User: The target is the sulfate transporter/antisigma-factor antagonist STAS from Hirschia.

Target sequence: MVEELATPQLEKIIQLESRLTGRAVDSLHLFLLEKSGTDDPILIDASEVTLIDTTAIQVLLSAEKECISREKQFQNNNMSSDFIGAMTTLGLANVVDRWRDGNV

Starting minibinder: SPKTKEELIREYAAELKKQLPAIIARAKKKNPNISEAELRAYIKKRALLIVNILETADKVKFSPEEKERMFELMIA

Predicted starting complex, target first:
């Protein structure tokens, strides 16, 4: 009997583009919709983000909500300083704290 | 069944190696004139960040030395 240990899931890491505005947000949204049809966790890498708009933030919040409803893991614990700054300016510091701690 | 730490290290390294072409492509998209030394540094930075993400998600912990070993295996 082969026992399975959790294998790394690199294909499920979504590395955000440095400029998350316009078409980059549309691409992110479509990709997350594609992933919503799977049981895979949503693991966000926001470490290279230099610019993000409110639409991208809403897309990520919706993805977190979907993961919670389906009991899937959502993780966004590698946010850049620019990402954190944008979230904080919008009054979402509590969301930043939740994501930094790895809690969903 | 318990996998040894060495088995886990090799599995993580194998997954990193699968992503290496995409990591290189992203580096060259960001800096088409990237030097070999700069590319190696970027690959290492990406590898360590990916391992940090995955170990948190998998609820495992690797030492800095173990993560370095994963990087060496990735680029071997």
């Amino acid at each position: 009997m082969v026992e399975e240990l959790a294998t790394p899931q690199l294909e499920k890491i979504i590395q955000l583009e440095s400029r998350l505005t316009g078409r980059a947000v549309d691409s992110l949204h479509l990709f997350l919709l594609e992933k919503s049809g799977t049981d895979d966790p949503i693991l966000i890498d926001a470490s290279e983000v230099t610019l993000i708009d409110t639409t991208a933030i809403q897309v990520l919040l919706s993805a977190e909500k979907e993961c919670i409803s389906r009991e899937k893991q959502f993780q966004n614990n590698n946010m850049s300083s620019d990402f954190i700054g944008a979230m904080t300016t919008l009054g979402l510091a509590n969301v930043v704290d939740r994501w930094r701690d790895g809690n969903v | 069944s318990p996998k040894t730490k060495e088995e886990l290290i090799r599995e993580y390294a194998a997954e990193l190696k699968k992503q290496l072409p995409a990591i290189i492509a992203r580096a060259k998209k960001k800096n088409p004139n990237i030097s070999e030394a700069e590319l190696r540094a970027y690959i290492k930075k990406r590898a360590l960040l990916i391992v940090n993400i995955l170990e948190t998600a998998d609820k495992v912990k690797f030492s800095p030395e173990e993560k370095e070993r994963m990087f060496e295996l990735m680029i071997a």

Reply: All structures and changes in binding described here are predictions, not measurements.

User: How does the first trial, p.Arg26Lys + p.Leu54Gln in the binder, turn out?

Reply: Binder Arg26 hydrogen-bonds to target Gln15 and the Leu16 backbone and salt-bridges Glu48; Leu54 rests against target Gln9, Leu10 and Ile13. The pair ranks far lower than the start. No reliable binding arrangement emerges, though glutamine may suit those hydrophobic neighbors poorly.

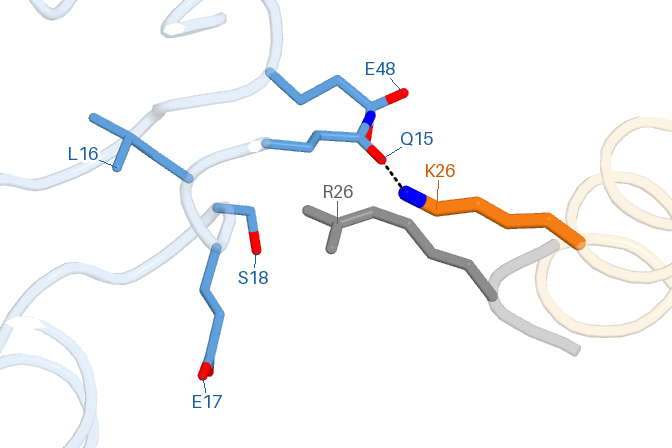
p.Arg26Lys near target Gln15, Leu16 and Glu48, with the old side chain gray, the new orange and target residues blue. Only one of the repeated predictions is pictured each time, with dashes for its possible hydrogen bonds; the discussion ignores those that don't recur across predictions.

User: What about p.Lys30Ile + p.Ala57Asn?

Reply: Lys30 salt-bridges target Glu48, and Ala57 touches target Leu43. These replacements are expected to reduce affinity. The new contacts are uncertain; perhaps asparagine is too large or polar beside Leu43.

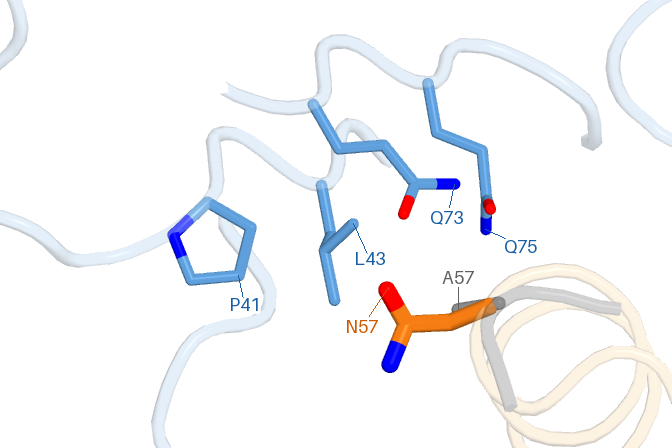
p.Ala57Asn near target Leu43, Gln73 and Gln75.

User: And p.Glu15Asp + p.Thr56Trp?

Reply: Glu15 lies against target Leu10, and Thr56 against target Gln75. The result is far inferior by the score. The binder cannot be placed confidently, so crowding by tryptophan is only a guess.

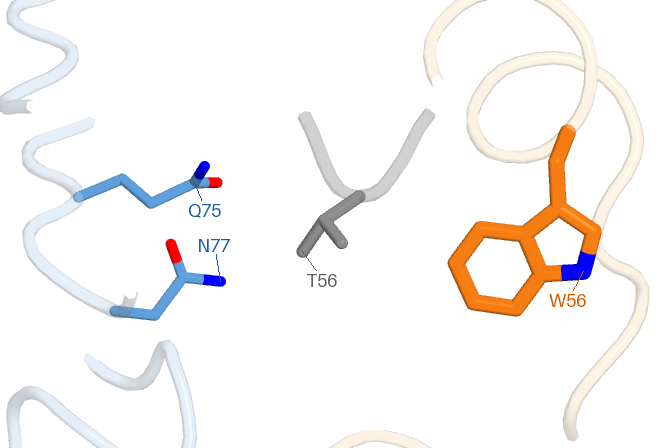
p.Thr56Trp overlaid on the earlier pose, near target Gln75 and Asn77.

User: What does p.Asp58Asn do?

Reply: Asp58, in the binder's second helix, only grazes target Pro8. The replacement is expected to enhance affinity and gives the new running best. Asn58 touches target Ala6 and hydrogen-bonds to Gln9 and the Thr7 backbone, plausibly because an amide can donate hydrogen bonds that a carboxylate cannot. Binder Thr56 also gains a hydrogen bond to target Asn77.

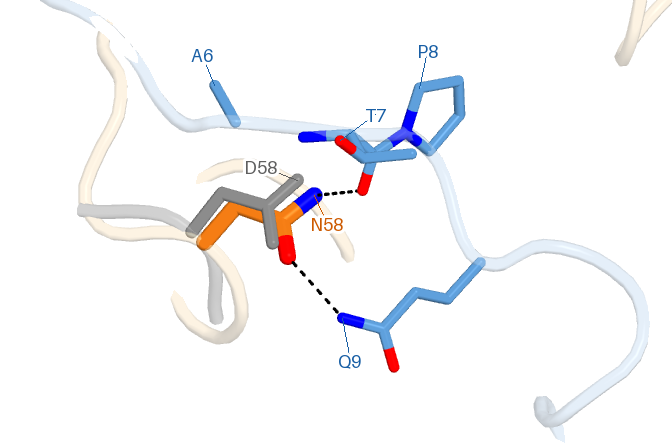
p.Asp58Asn beside target Ala6, Thr7, Pro8 and Gln9.

User: How about p.Glu11Asp + p.Lys30Glu + p.Leu49Phe + p.Asn52Gly?

Reply: Binder Glu11 touches target Pro8, and Lys30 pairs with target Glu48. Leu49 meets target Ser47 and Asn78, and binder Asn52 hydrogen-bonds to the latter. The set is computed to be strongly unfavorable. No dependable pose results; repulsion from Glu48 and a helix loosened by glycine are both plausible.

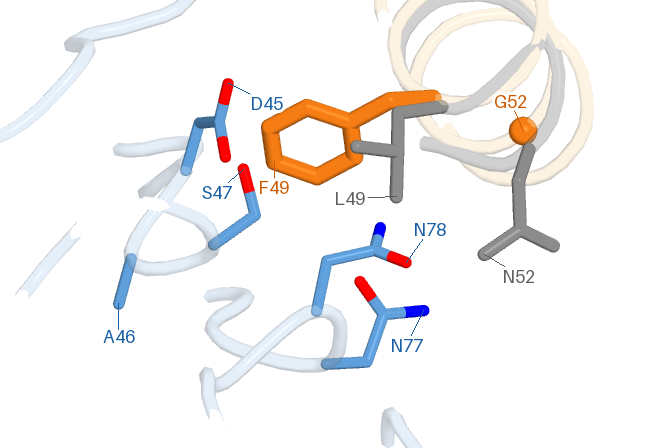
p.Leu49Phe + p.Asn52Gly overlaid on the earlier pose, near target Ser47 and Asn78.

User: And p.Lys30Ala + p.Leu54Val?

Reply: Lys30 has its salt bridge, while Leu54 covers target Pro8, Gln9, Leu10 and Ile13. The variant ranks about level, so the running best stays. Ala30 makes no lasting contact, and Val54 keeps Pro8 and Leu10. The bridge seems dispensable, and a smaller hydrophobic residue adequate at 54.

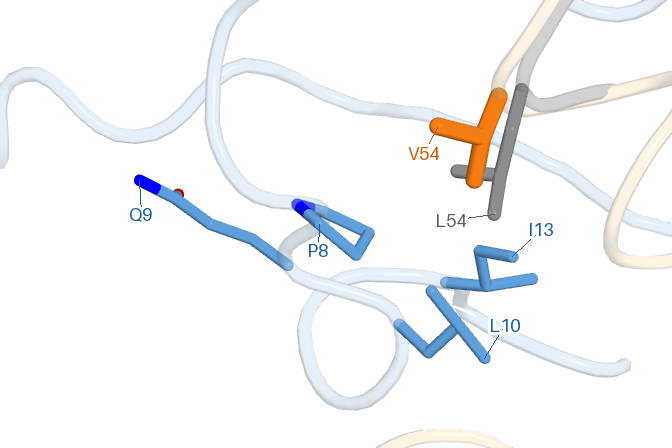
p.Leu54Val beside target Pro8, Gln9, Leu10 and Ile13.

User: What follows from p.Arg26Ser + p.Ala57Gly?

Reply: Arg26 engages target Gln15, Leu16 and Glu48; Ala57 touches target Leu43 and makes backbone hydrogen bonds with Gln73 and Gln75. This pair is expected to reduce affinity sharply. Its placement is unresolved, but glycine may remove packing and destabilize the helix.

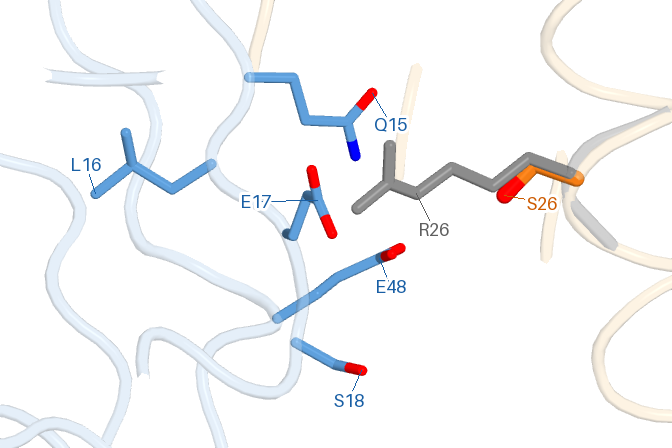
p.Arg26Ser overlaid on the earlier pose, near target Gln15, Leu16 and Glu48.

User: What about p.Tyr42Trp + p.Arg46Glu?

Reply: Tyr42 hydrogen-bonds to target Glu48; Arg46 salt-bridges target Asp45 and hydrogen-bonds to Ser47. The variant ranks much lower. Its contacts are unclear, but it removes the tyrosine hydroxyl and probably puts negative charge against an acidic patch.

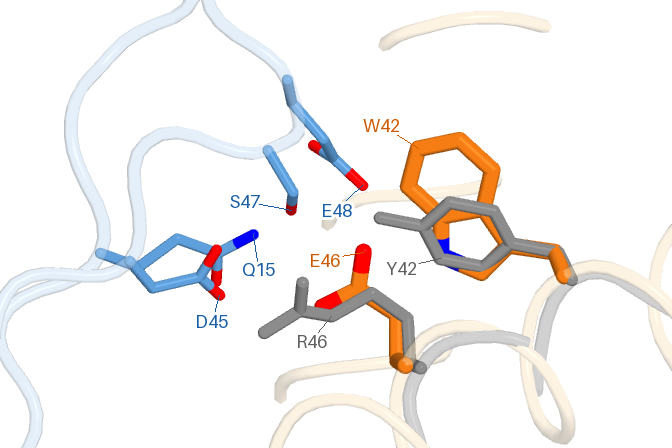
p.Tyr42Trp + p.Arg46Glu overlaid on the earlier pose, near target Asp45, Ser47 and Glu48.

User: And p.Arg26Lys + p.Arg46Gln + p.Leu49Phe + p.Ala57Ser?

Reply: The arginines pair with target Glu48 and Asp45, Leu49 meets target Ser47 and Asn78, and Ala57 meets target Leu43. The combination is inferior by the score. No trustworthy complex emerges; weaker attraction to the acidic patch is one possibility.

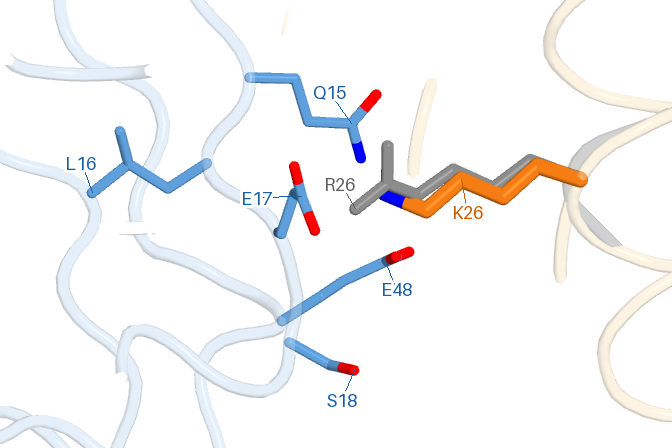
p.Arg26Lys overlaid on the earlier pose, near target Gln15 and Glu48.

User: How does p.Leu8Glu fare?

Reply: Leu8, in the first helix, touches target Ala6. Predicted affinity is essentially unchanged, and the replacement is not kept. Glu8 finds no steady partner, suggesting that this contact matters little.

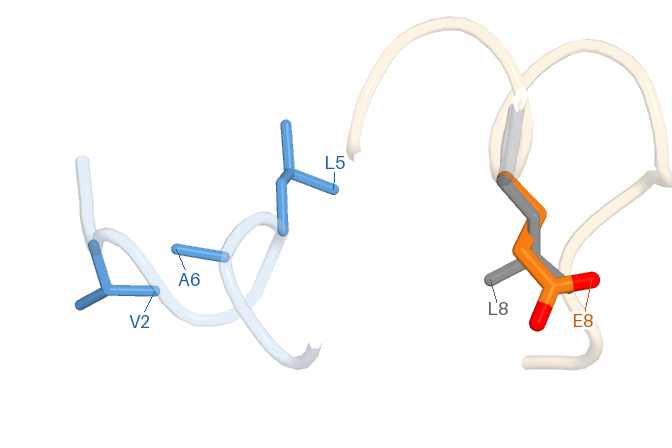
p.Leu8Glu near target Val2, Leu5 and Ala6.

User: What about p.Arg26Gln + p.Ile50Asn?

Reply: Arg26 has its network with target Gln15, Leu16 and Glu48, and Ile50 touches target Leu10. The pair is computed to be favorable and becomes the running best. Gln26 merely brushes Gln15, while Asn50 meets target Leu10 and Ile13. Binder Arg46 gains a salt bridge to Glu48, possibly compensating for the lost arginine, though neither replacement can be credited alone.

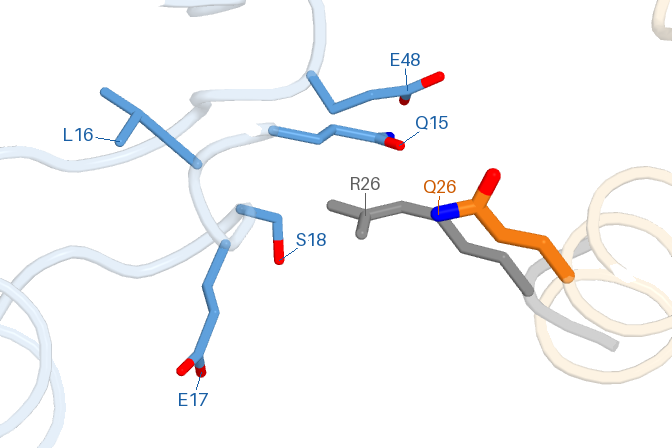
p.Arg26Gln near target Gln15, Leu16 and Glu48.

User: And p.Glu15Arg + p.Asn52Asp?

Reply: Binder Glu15 touches target Pro8 and lies near the like-charged target Glu11; Asn52 hydrogen-bonds to target Asn78. This variant ranks far lower. With no reliable pose, contacts cannot explain why, and charge alone would suggest that arginine relieves a repulsion.

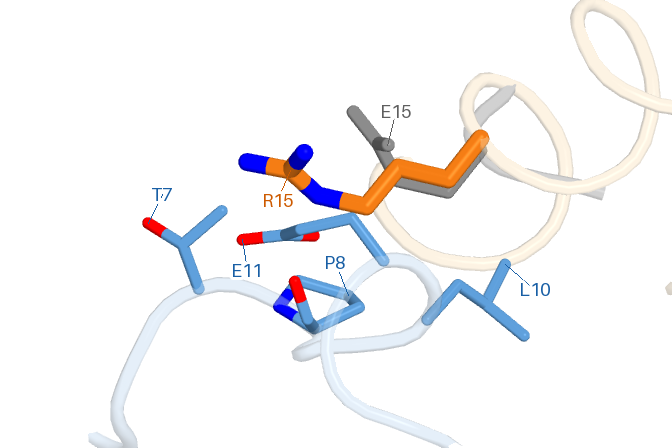
p.Glu15Arg overlaid on the earlier pose, near target Pro8, Leu10 and Glu11.

User: How about p.Leu8Ala + p.Leu49Arg + p.Ile53Tyr + p.Ala57Leu?

Reply: On the target, Leu8 touches Val2; Leu49 meets Ser47 and Asn78; Ile53 sits among Ile13, Leu43, Asp45 and Asn78; and Ala57 meets Leu43. The set is computed to be highly unfavorable. The binding geometry is uncertain, but larger residues at 53 and 57 may overfill a close fit.

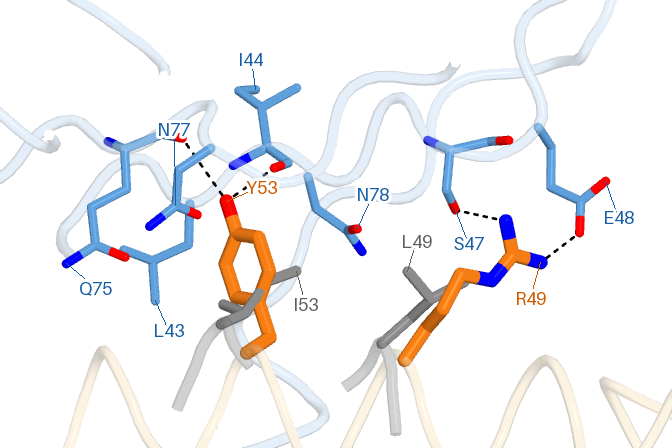
p.Leu49Arg + p.Ile53Tyr near target Leu43, Ser47, Gln75 and Asn78.

User: And p.Tyr12Trp + p.Lys45Tyr + p.Leu49Gln + p.Ile53Glu?

Reply: Tyr12 rests on target Pro8, Lys45 skims target Glu48, and Leu49 and Ile53 sit as just described. These replacements are expected to reduce affinity greatly. No clear pose appears; glutamate may be poorly suited between target Ile13 and the acidic Asp45.

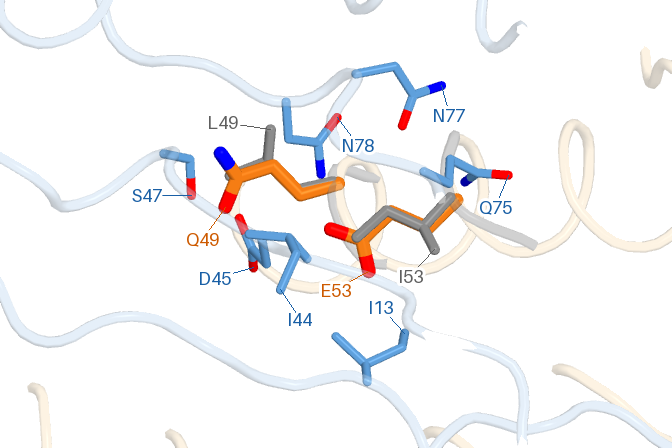
p.Leu49Gln + p.Ile53Glu overlaid on the earlier pose, near target Ile13, Asp45 and Asn78.

User: What does p.Gln26Arg + p.Leu49Tyr do?

Reply: Gln26 scarcely reaches target Gln15, and Leu49 lies on target Ser47 and Asn78. The pair ranks higher and is carried forward. Arg26 regains packing with Gln15 and its bridge to target Glu48, while Tyr49 keeps leucine's neighbors. Restored charge pairing, a broad ring suited to a polar surface, or both may help.

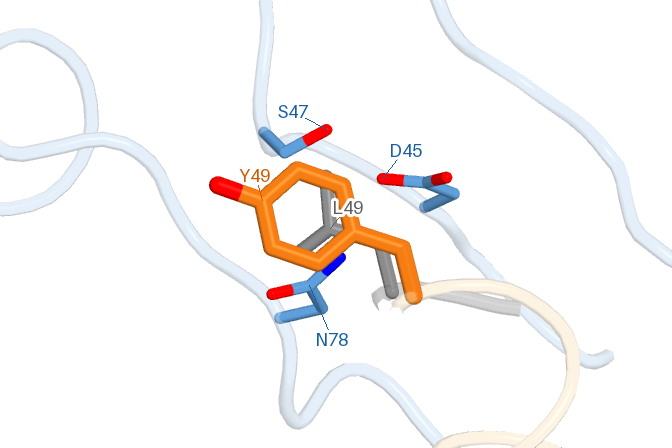
p.Leu49Tyr beside target Asp45, Ser47 and Asn78.

User: And p.Asn50Ala?

Reply: Asn50 touches target Leu10 and Ile13. The variant is inferior by the score and is set aside. Ala50 reaches only Leu10, so lost packing may be the cost in this background.

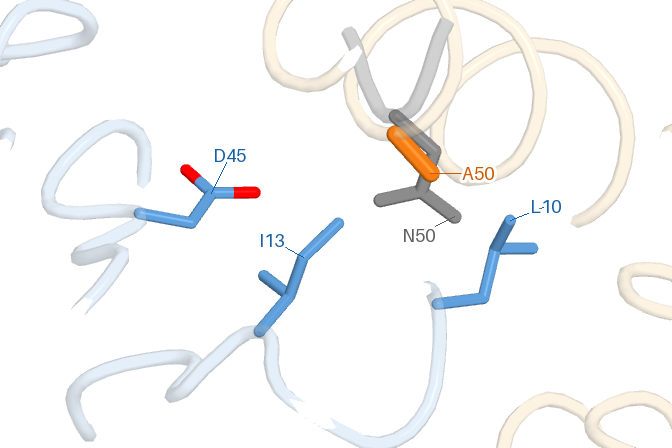
p.Asn50Ala near target Leu10, Ile13 and Asp45.

User: What about p.Lys5Gln + p.Leu8Ile + p.Glu15Gly + p.Asn50Ala?

Reply: Lys5 and Leu8 have no steady target contact here. Glu15 touches target Pro8 and Leu10 near target Glu11, and Asn50 meets target Leu10 and Ile13. The set is superior by the score and becomes the running best. Gln5 and Ile8 find no steady partners, Gly15 and Ala50 make only glancing contact, and binder Gln19 now reaches target Glu11. Since p.Asn50Ala alone ranks lower, its companions apparently offset it, perhaps by removing the repulsion between glutamates.

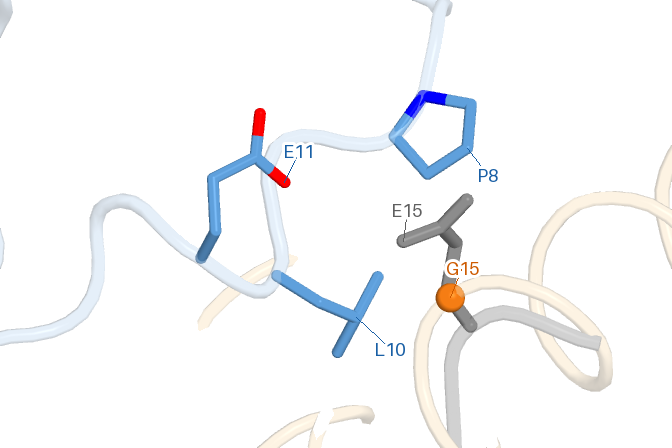
p.Glu15Gly near target Pro8, Leu10 and Glu11.

User: Which design is best overall, and what does this target want?

Reply: The best carries p.Lys5Gln + p.Leu8Ile + p.Glu15Gly + p.Leu49Tyr + p.Ile50Ala + p.Asp58Asn. It ranks far higher than the start, with a confidently predicted interface.

Its sequence: SPKTQEEIIREYAAGLKKQLPAIIARAKKKNPNISEAELRAYIKKRALYAVNILETANKVKFSPEEKERMFELMIA

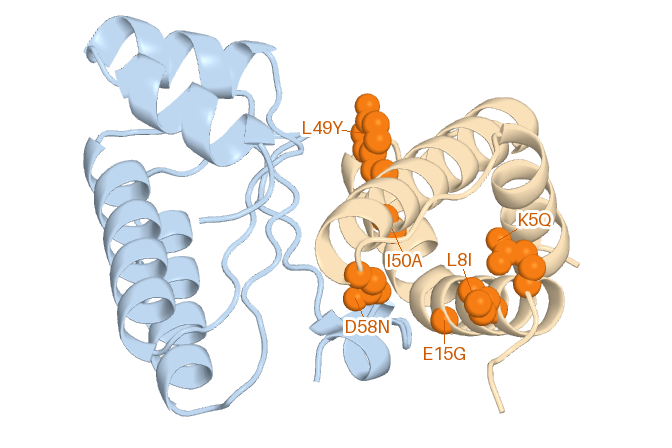
The final complex, with the target pale blue, the binder pale orange and side chains that differ from the start as orange spheres.

The predictions favor a second helix with hydrophobic Ile53 and Leu54 against target Ile13 and Leu10, small Ala57 against target Leu43, and Thr56 hydrogen-bonding to target Asn77. Valine appears tolerated at 54, and Tyr49 fits over target Ser47 and Asn78. From the first helix, Tyr12, Leu16 and Gln19 cover target Pro8 and Leu10.

Facing target Asp45 and Glu48, they favor positive charge and hydrogen-bond donors, supplied by Arg46, Tyr42, Arg26 and Lys30, although the last two can each be replaced in some combinations. Asparagine over aspartate at 58 is the only gain isolated to one replacement, even though it is not among the final design's main contacts.

The predictions argue against acids at binder positions 46 and 53, bulky residues at 53, 56 and 57, and glycine at 52 or 57. These cautions are inferences, since each comes from replacements made together.